# Fitting a minibinder to a macroglobulin domain

How can a helical protein grip a surface where aromatic and oily side chains sit among charged ones? Covering the former releases water, while burying the latter is costly unless they find partners. That is the problem posed by the strands and loops of our target, a macroglobulin domain-containing protein from a Thorarchaeota archaeon. All structures and effects on binding here are computed predictions, not laboratory measurements.

Target: MYEESYLKSELAPGSNSKKMFVDALDVVTSYKDKQQHLKLAVSVSDLAGYPVFETGVELVIDSPDGTKFSLKGETDPFGIAYFELKNIRRGRWEVVVFNVDHPDYKCATAEGCKSWSIKYV

Starting 76-residue minibinder: MEELRKELKERLKKELSKYSKKESEENVDFLLRQAFKVVRENALEIAFAMSQIKDPKERREFAKNAVLEALEEVKQ

Co-folded model of the target and the binder:
Amino acid sequence: MYEESYLKSELAPGSNSKKMFVDALDVVTSYKDKQQHLKLAVSVSDLAGYPVFETGVELVIDSPDGTKFSLKGETDPFGIAYFELKNIRRGRWEVVVFNVDHPDYKCATAEGCKSWSIKYV
Amino acid sequence: MEELRKELKERLKKELSKYSKKESEENVDFLLRQAFKVVRENALEIAFAMSQIKDPKERREFAKNAVLEALEEVKQ
């Protein structure tokens, strides 16, 4: 019974929201308590321009010393996944949106969920 | 999200129910898209604020109120 209701909702006309894309990757430094921090926001939208909530987002970060690591988060009701790196060193930081996953949405194109940014701190 | 979007659409539909059904639905969709765009113009600030709220019910209310504020600006 629940599955039938679920299925009808997914197939309903007027839902033009089965595709998503990364519409922004914001990377900003902030200075607090004599330390540099890196703030990141990944915005995920459907084709109509609405936010996609509860989307898994994985970032791969390249630090200035050559180490790579990942950050995992989930989009909020505004379709934004927020990440923060505290007390970062100066140099070249590269941020790549490695994966975007949602049980009900697929990336509109392969390029639509790809995003990267380079920030010099 | 689907729940929040549906709630906001129903609210706007009530405000615009005096007009034809087609015109009302198109205006609701347009206004809501513009409101989310306005909210997301400050993505880092709004997302940080959202991240500080632990209670899911409060997070949804925060999101709703932010969009309603933007809607008033967009409707003009």
């Amino acid at each position: 019974m629940y599955e039938e209701s679920y299925l009808k909702s997914e197939l309903a006309p007027g839902s033009n929201s089965k595709k998503m894309f990364v519409d922004a990757l914001d990377v900003v430094t902030s200075y607090k308590d004599k330390q540099q921090h890196l703030k990141l926001a990944v915005s995920v939208s459907d084709l109509a321009g609405y936010p996609v909530f509860e989307t898994g987002v994985e970032l791969v970060i390249d630090s200035p010393d050559g180490t790579k690591f990942s950050l995992k988060g989930e989009t909020d009701p505004f379709g934004i996944a927020y990440f923060e790196l505290k007390n970062i060193r100066r140099g070249r930081w590269e941020v790549v949106v490695f994966n975007v996953d949602h049980p009900d949405y697929k990336c509109a194109t392969a390029e639509g969920c790809k995003s990267w940014s380079i920030k010099y701190v | 999200m689907e729940e929040l979007r549906k709630e906001l659409k129903e609210r706007l539909k009530k405000e615009l129910s005096k007009y034809s059904k087609k015109e009302s639905e198109e205006n609701v969709d347009f206004l809501l898209r513009q409101a989310f765009k306005v909210v997301r113009e400050n993505a880092l600030e709004i997302a940080f604020a959202m991240s500080q709220i632990k209670d899911p019910k409060e997070r949804r209310e925060f999101a709703k109120n932010a969009v309603l504020e933007a809607l008033e600006e967009v409707k003009q």

Each trial makes two swaps in the current lead, the best binder so far.

## 1. K9I/F62A

Binder K9, in helix 1, grazes target Y50, and binder F62, in helix 4, rests against target F78. Does K9I/F62A weaken or strengthen binding?

It greatly weakens predicted binding, and no reliable pose emerges. Losing the ring beside target F78 may be responsible, though the swaps cannot be separated. The starting design stays.

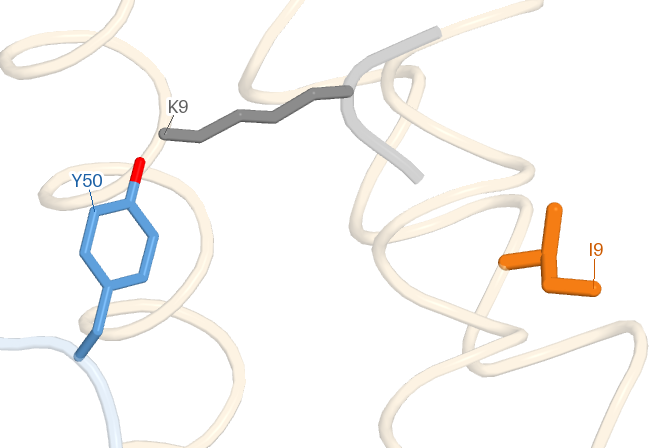
K9I near target Y50, overlaid on the earlier pose, with the old side chain gray, the new one orange and the target blue. In every panel, a dashed line is a polar contact in that particular model; some don't hold up in repeat predictions, and the text doesn't count them.

## 2. E2R/S51E

Binder E2, in helix 1, has no lasting contact, and binder S51, in helix 3, brushes target Y82. Is E2R/S51E likely to harm binding?

Yes, the predicted harm is severe, and the pair is dropped. No dependable pose remains. Both swaps alter charge, but the sparse original contacts do not explain the result.

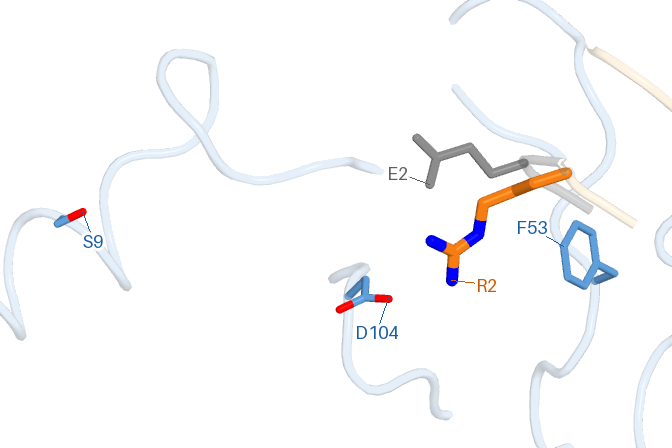
E2R with target S9, F53 and D104.

## 3. A35G/L44I

Binder A35, in helix 2, makes no steady contact. Binder L44, in helix 3, lies across target D26, V28, K39, L40, A41 and Y82. Is A35G/L44I an upgrade?

Yes, it is a predicted upgrade and becomes the current lead. Binder G35 stays off the target, while I44 keeps the same partners except, in this model, target Y82. Isoleucine's branching may fit the strands better, although the glycine could also contribute.

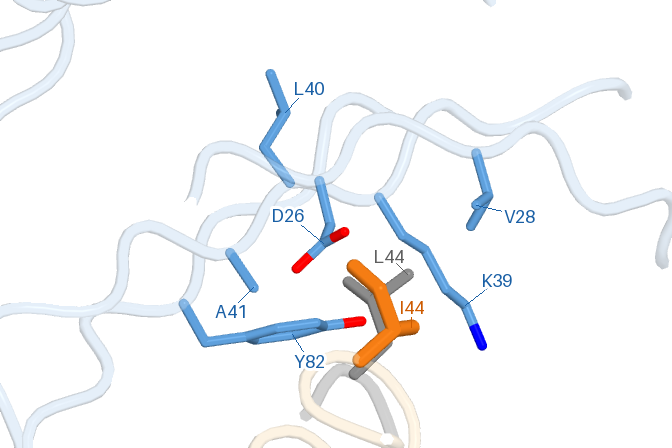
L44I with target D26, V28, K39, L40, A41 and Y82.

## 4. R5K/M50L

Binder R5, in helix 1, leans on target Y50, and binder M50, in helix 3, covers target D76, P77 and F78. Does R5K/M50L give the target a stronger partner?

No, a much weaker one is predicted, so the lead stands. Both new residues keep those neighbours and binder A43 reaches target I80, but binder F62 and A66 lose target F78. Branched leucine may fit less readily than flexible methionine, disturbing the packing around that ring.

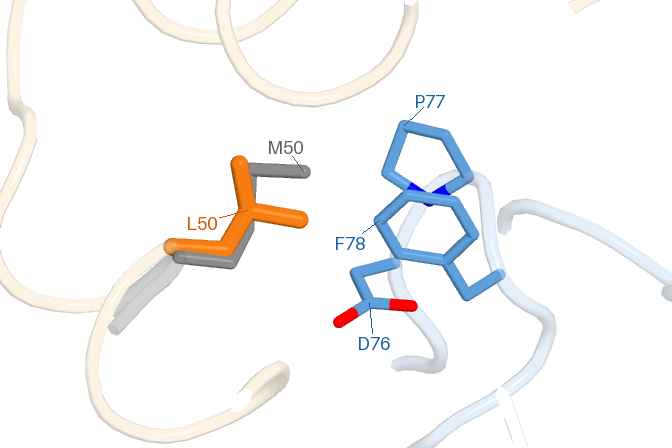
M50L with target D76, P77 and F78.

## 5. S20G/A63V

Binder S20 sits in a loop without steady contact, while A63, in helix 4, meets target P77 and F78. Would you class S20G/A63V as affinity-enhancing, affinity-reducing or neutral?

It is modelled as affinity-enhancing, and both swaps are carried forward. Binder G20 gains no contact, and V63 meets the same target residues. Valine may fill the space beside their rings more fully, though a change in the loop could matter too.

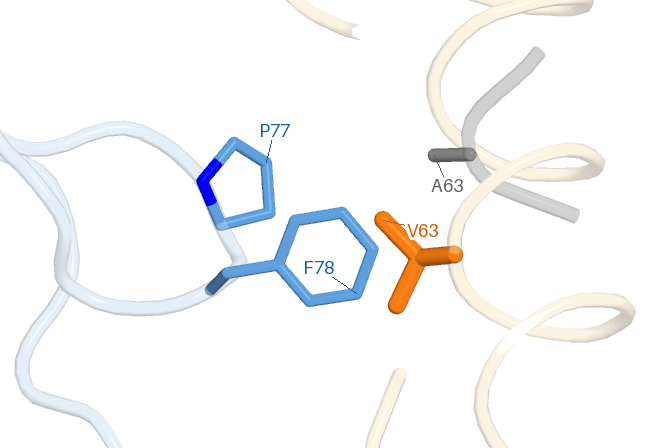
A63V with target P77 and F78.

## 6. A47G/A66K

Binder A47, in helix 3, nestles against target I80 and Y82, and binder A66, in helix 4, touches target F78. How does A47G/A66K alter recognition?

Predicted recognition is essentially unchanged, so the current lead stays. Binder G47 only skims target D76, I80 and Y82, while binder K66 still touches target F78. Binder I46 gains target I80 and binder R40 bonds to the target's V44 backbone. These gains may offset losses between binder I44 and target Y82, and binder M50 and target P77.

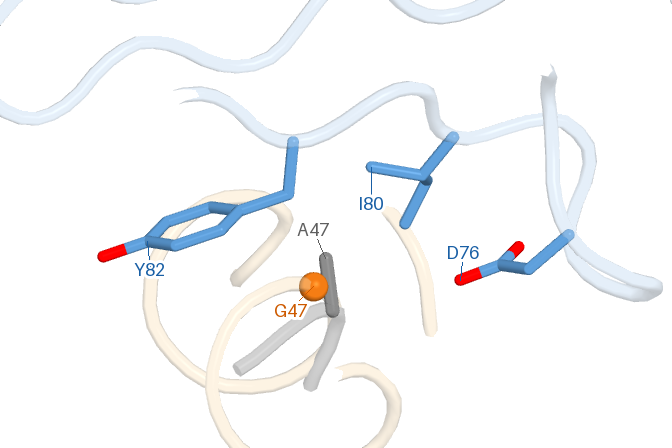
A47G with target D76, I80 and Y82.

## 7. R5T/F36V

Binder R5 touches target Y50 and here forms a salt bridge with target D46. Binder F36, in helix 2, spans target Y50, P51 and F78. Does R5T/F36V strengthen or weaken binding?

It sharply weakens computed binding and is discarded. Binder T5 has no steady contact and V36 retains only target P51, although binder L4 and V67 reach target P77 and F78, respectively. Valine is probably too short to bridge the target's two loops, and losing the arginine may add to the cost.

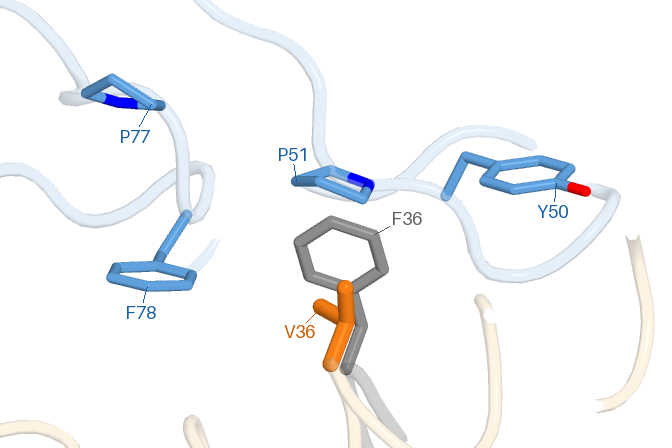
F36V with target Y50, P51, P77 and F78.

## 8. A43E/F48I

In binder helix 3, A43 lightly touches target D26, A41, S43 and I80, and binder F48 rests on target Y82. Is A43E/F48I likely to be harmful?

Yes, predicted binding is worse, and neither swap is kept. Binder I48 meets target K39 and Y82. Binder E43 contacts target A41 and I80 and hydrogen-bonds to target S43, but lies near the target's acidic D23 and D26. Repulsion may outweigh the new bond, and binder R40 also loses target I80.

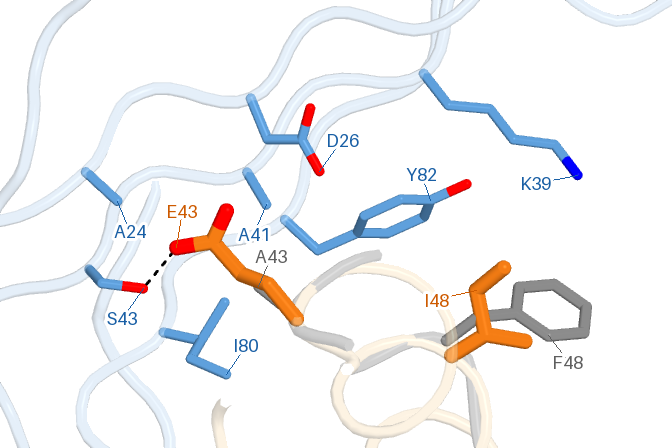
A43E/F48I with target D26, K39, A41, S43, I80 and Y82.

## 9. D29W/A47Y

Binder D29, in helix 2, holds target Y50 through packing and hydrogen bonds, while binder A47 faces target I80 and Y82. Is D29W/A47Y an upgrade?

No, it is a steep predicted downgrade with no trustworthy pose, and the lead remains. Tryptophan removes a hydrogen-bond acceptor and tyrosine may overfill the alanine's space. Either could spoil the fit.

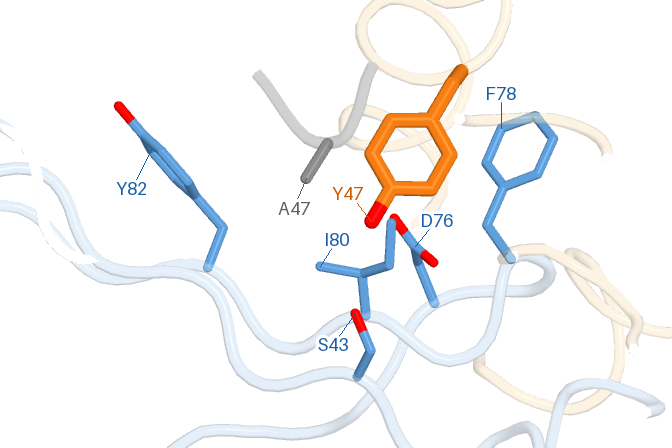
A47Y overlaid on the earlier pose, with target S43, D76, F78, I80 and Y82.

## 10. A47R/M50L

Binder A47 adjoins target I80 and Y82, and one helical turn along, binder M50 covers target D76, P77 and F78. Does A47R/M50L make a stronger partner than the current lead?

No, it is expected to be far weaker and is set aside. The binder cannot be placed confidently. Arginine may crowd the strand, but M50L was also in the unfavorable pair of trial 4, so the blame is uncertain.

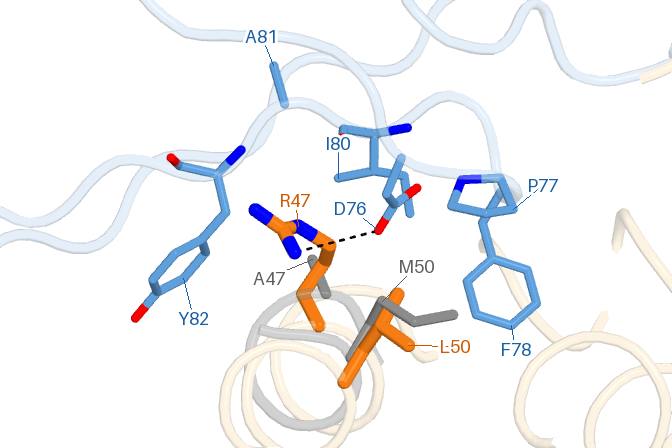
A47R/M50L with target D76, P77, F78, I80 and Y82.

## 11. M1Q/L8F

The binder's terminal M1 lies against target F53 and P77, while its L8, in helix 1, has no stable contact. Is M1Q/L8F affinity-enhancing, affinity-reducing or neutral?

It is predicted to be strongly affinity-reducing and is dropped. Binder Q1 touches target V52 and F53, bonding to the latter's backbone, while binder F8 stays off the target. Binder R40 trades target P51 and the F78 backbone for target S43 and the G49 backbone. A bulkier residue 8 may shift the helices, or glutamine may suit the oily patch less well.

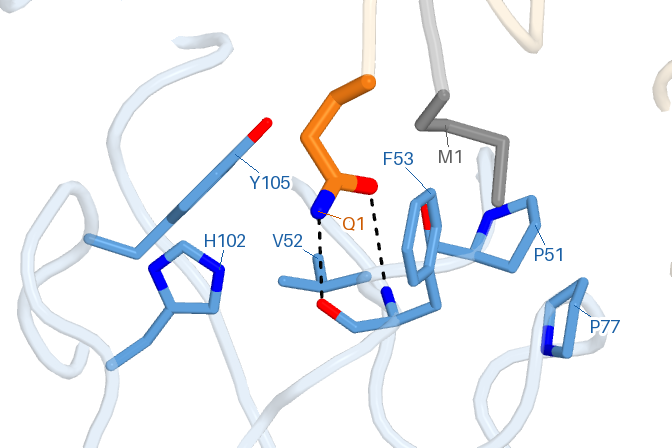
M1Q with target P51, V52, F53 and P77.

## 12. R40L/A47Y

Binder R40, in helix 2, forms a salt bridge with target D23, hydrogen-bonds to target S45 and the F78 backbone, and touches target P51 and I80. Binder A47 meets target I80 and Y82. How does R40L/A47Y affect recognition?

Modelled recognition worsens drastically, leaving no convincing pose, so the lead holds. Leucine cannot supply arginine's polar bonds, and tyrosine may again be too large.

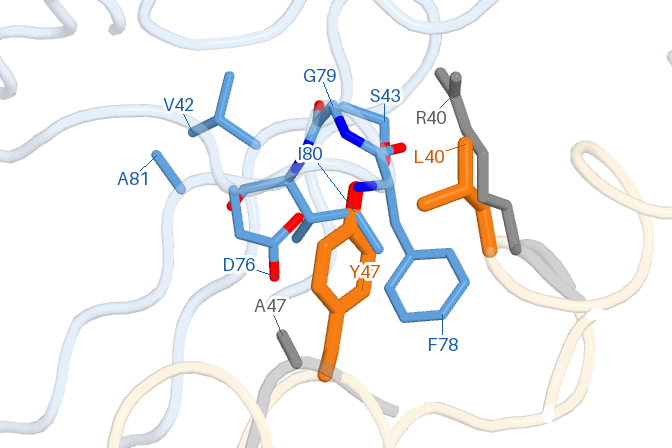
R40L/A47Y overlaid on the earlier pose, with target S43, D76, F78 and I80.

## 13. R5I/F62L

Binder R5 pairs with target D46 and touches target Y50, while binder F62 borders target F78. Does R5I/F62L weaken or strengthen binding?

Neither: predicted binding is about steady, and the current lead is retained. Binder I5 keeps target Y50 without the salt bridge, and binder L62 keeps target F78. Hydrophobic packing seems sufficient at both positions, which points suspicion toward M50L in trial 4 and F36V in trial 7.

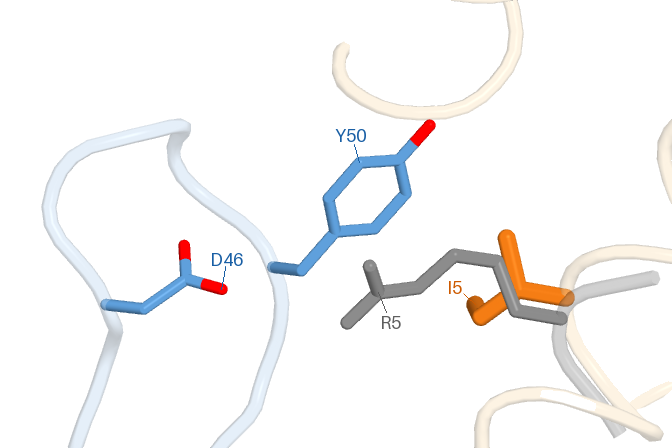
R5I with target D46 and Y50.

## 14. R33T/R40Q

Binder R33, in helix 2, lies along target A48, G49 and Y50, bonding to the backbone of the first. Binder R40 links target D23, S45 and the F78 backbone. Is R33T/R40Q likely to hurt binding?

Yes, badly in the prediction, which finds no reliable pose. The pair is rejected. Both replacements are shorter and uncharged, so they probably cannot maintain the arginines' bonds.

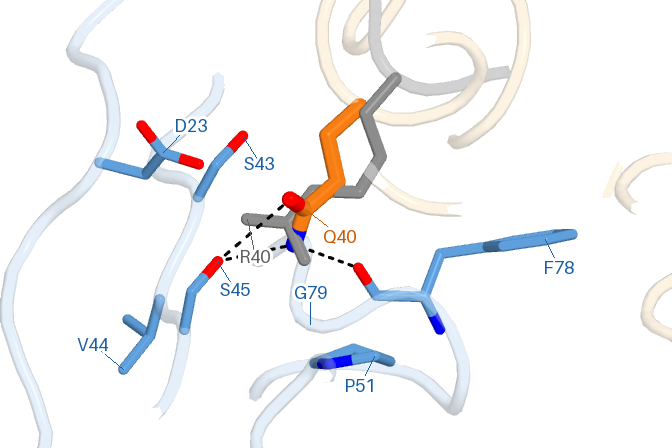
R40Q with target D23, V44, S45, P51 and F78.

## 15. Y19E/E23N

Neither binder Y19, in helix 1, nor binder E23, in the following loop, steadily touches the target. Is Y19E/E23N an upgrade?

Yes, a computed upgrade, and it becomes the current lead. Neither new residue makes steady contact, although binder R5 gains a hydrogen bond to the target's P51 backbone. The effect may be indirect, as the contacts offer no clear explanation.

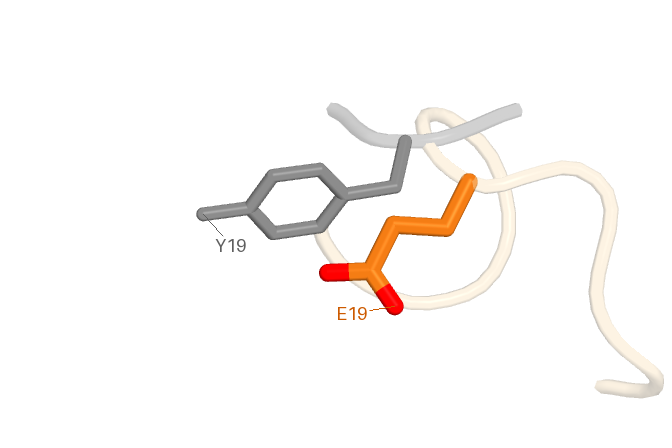
Y19E, with no target residue near enough to draw.

## 16. R40K/A43D

Binder R40 now bonds to target D23, S45 and the backbones of V44 and F78. Binder A43 skims target D26, A41, S43 and I80. Does R40K/A43D offer the target a stronger partner?

No, a far weaker one is predicted, with no credible pose, and the lead stays. Lysine keeps the charge but lacks arginine's fan of hydrogen-bond donors. Aspartate, like the glutamate of trial 8, may be repelled by the target's acids.

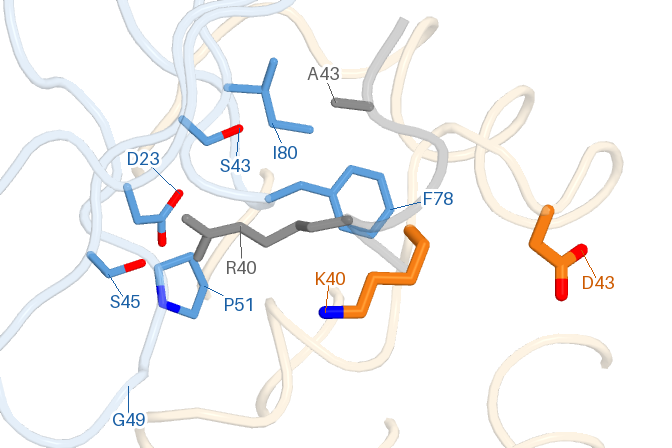
R40K/A43D overlaid on the earlier pose, with target D23, S43, S45, F78 and I80.

## 17. E41K/A66K

Binder E41, in helix 2, has no regular partner on the target, and binder A66 touches target F78. Would you call E41K/A66K affinity-enhancing, affinity-reducing or neutral?

It is roughly neutral in the model and is not adopted. Binder K41 finds no partner, and K66 retains target F78. As in trial 6, lysine's hydrocarbon stem may stand in for alanine.

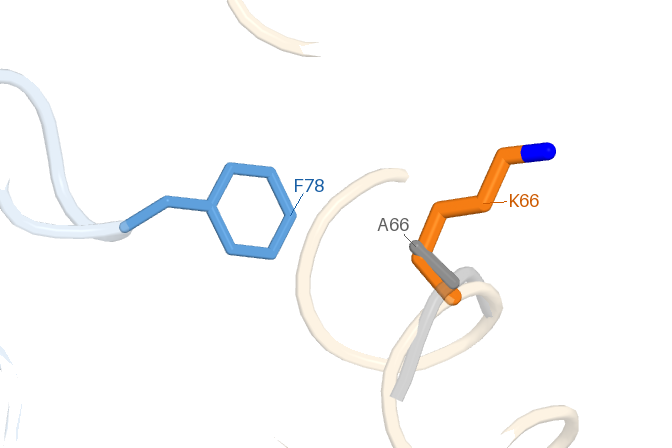
A66K with target F78.

## 18. A47G/R60Q

Binder A47 sits against target I80 and Y82, while binder R60, in helix 4, lacks steady contact. How does A47G/R60Q change recognition?

Predicted recognition is about the same, so the lead is unchanged. Binder G47 merely brushes target D76, I80 and Y82, but binder A43 and I46 gain target I80, perhaps compensating for the missing methyl group. Binder M1 trades target F53 for P51, and binder R5 loses its backbone bond.

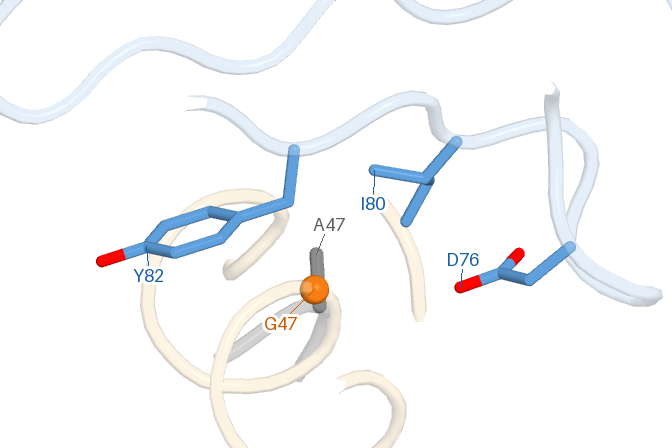
A47G with target D76, I80 and Y82.

## 19. M1V/R33W

Binder M1 touches target F53 and P77. Binder R33 contacts target A48 and Y50 and bonds to the former's backbone. Does M1V/R33W weaken or strengthen binding?

It greatly weakens predicted binding and is not kept. Binder V1 holds only target F53. Binder W33 retains the backbone bond and meets target G49 and Y50, but binder D29 and F36 both lose that tyrosine. The bulky indole may displace them, though the shorter residue 1 could contribute.

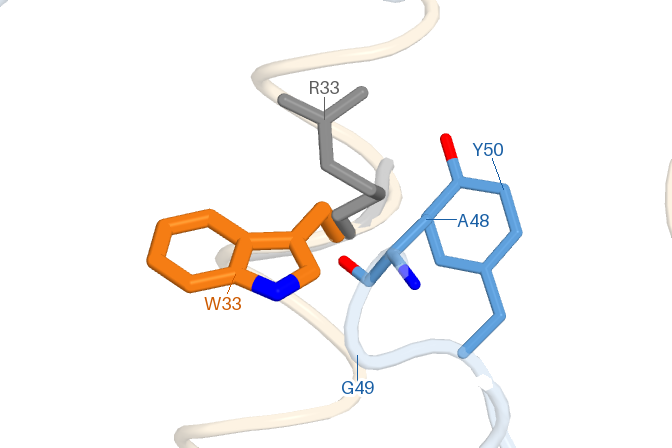
R33W with target A48, G49 and Y50, the old binder overlaid on the new pose.

## What this target wants

The best design comes from trial 15 and carries Y19E/S20G/E23N/A35G/L44I/A63V. It is predicted to be far better than the start, with a confidently modelled interface.

Final sequence: MEELRKELKERLKKELSKEGKKNSEENVDFLLRQGFKVVRENAIEIAFAMSQIKDPKERREFVKNAVLEALEEVKQ

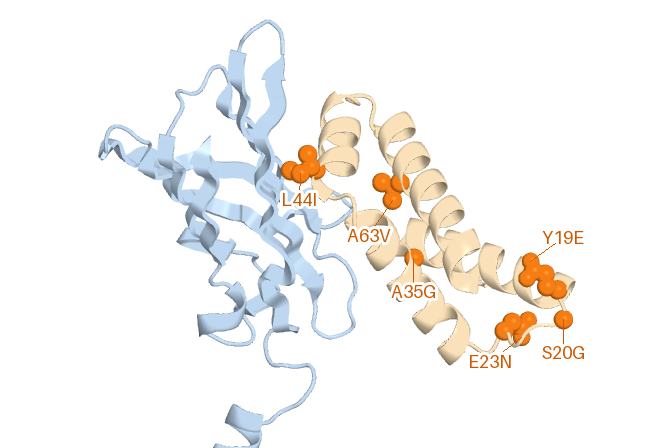
The final complex, with the target pale blue, the binder pale orange and side chains changed from the start as orange spheres.

The predictions favor a binder that encloses the target's Y50 and F78. Binder R5, D29, L32 and R33 surround the tyrosine, with D29 supplying hydrogen bonds. Binder V39, I46, M50, F62, V63 and A66 form an oily pocket for the phenylalanine, and the binder's aromatic F36 bridges both rings. Beside them, the models favor arginine at binder position 40 to engage target D23, S45 and nearby backbone. Binder M1 covers target F53 and P77, and binder F48 rests on target Y82.

Because swaps come in pairs, preferences at single binder positions remain inferences. Branched hydrophobic residues at 44 and 63 accompany gains, while position 47 appears to suit alanine or glycine. Isoleucine at 5, leucine at 62 and lysine at 66 seem tolerated. The predictions favor keeping the binder's methionines at 1 and 50, aspartate at 29 and arginines at 33 and 40, and avoiding acids at 43, bulk at 47 and much smaller side chains at 36 or 62.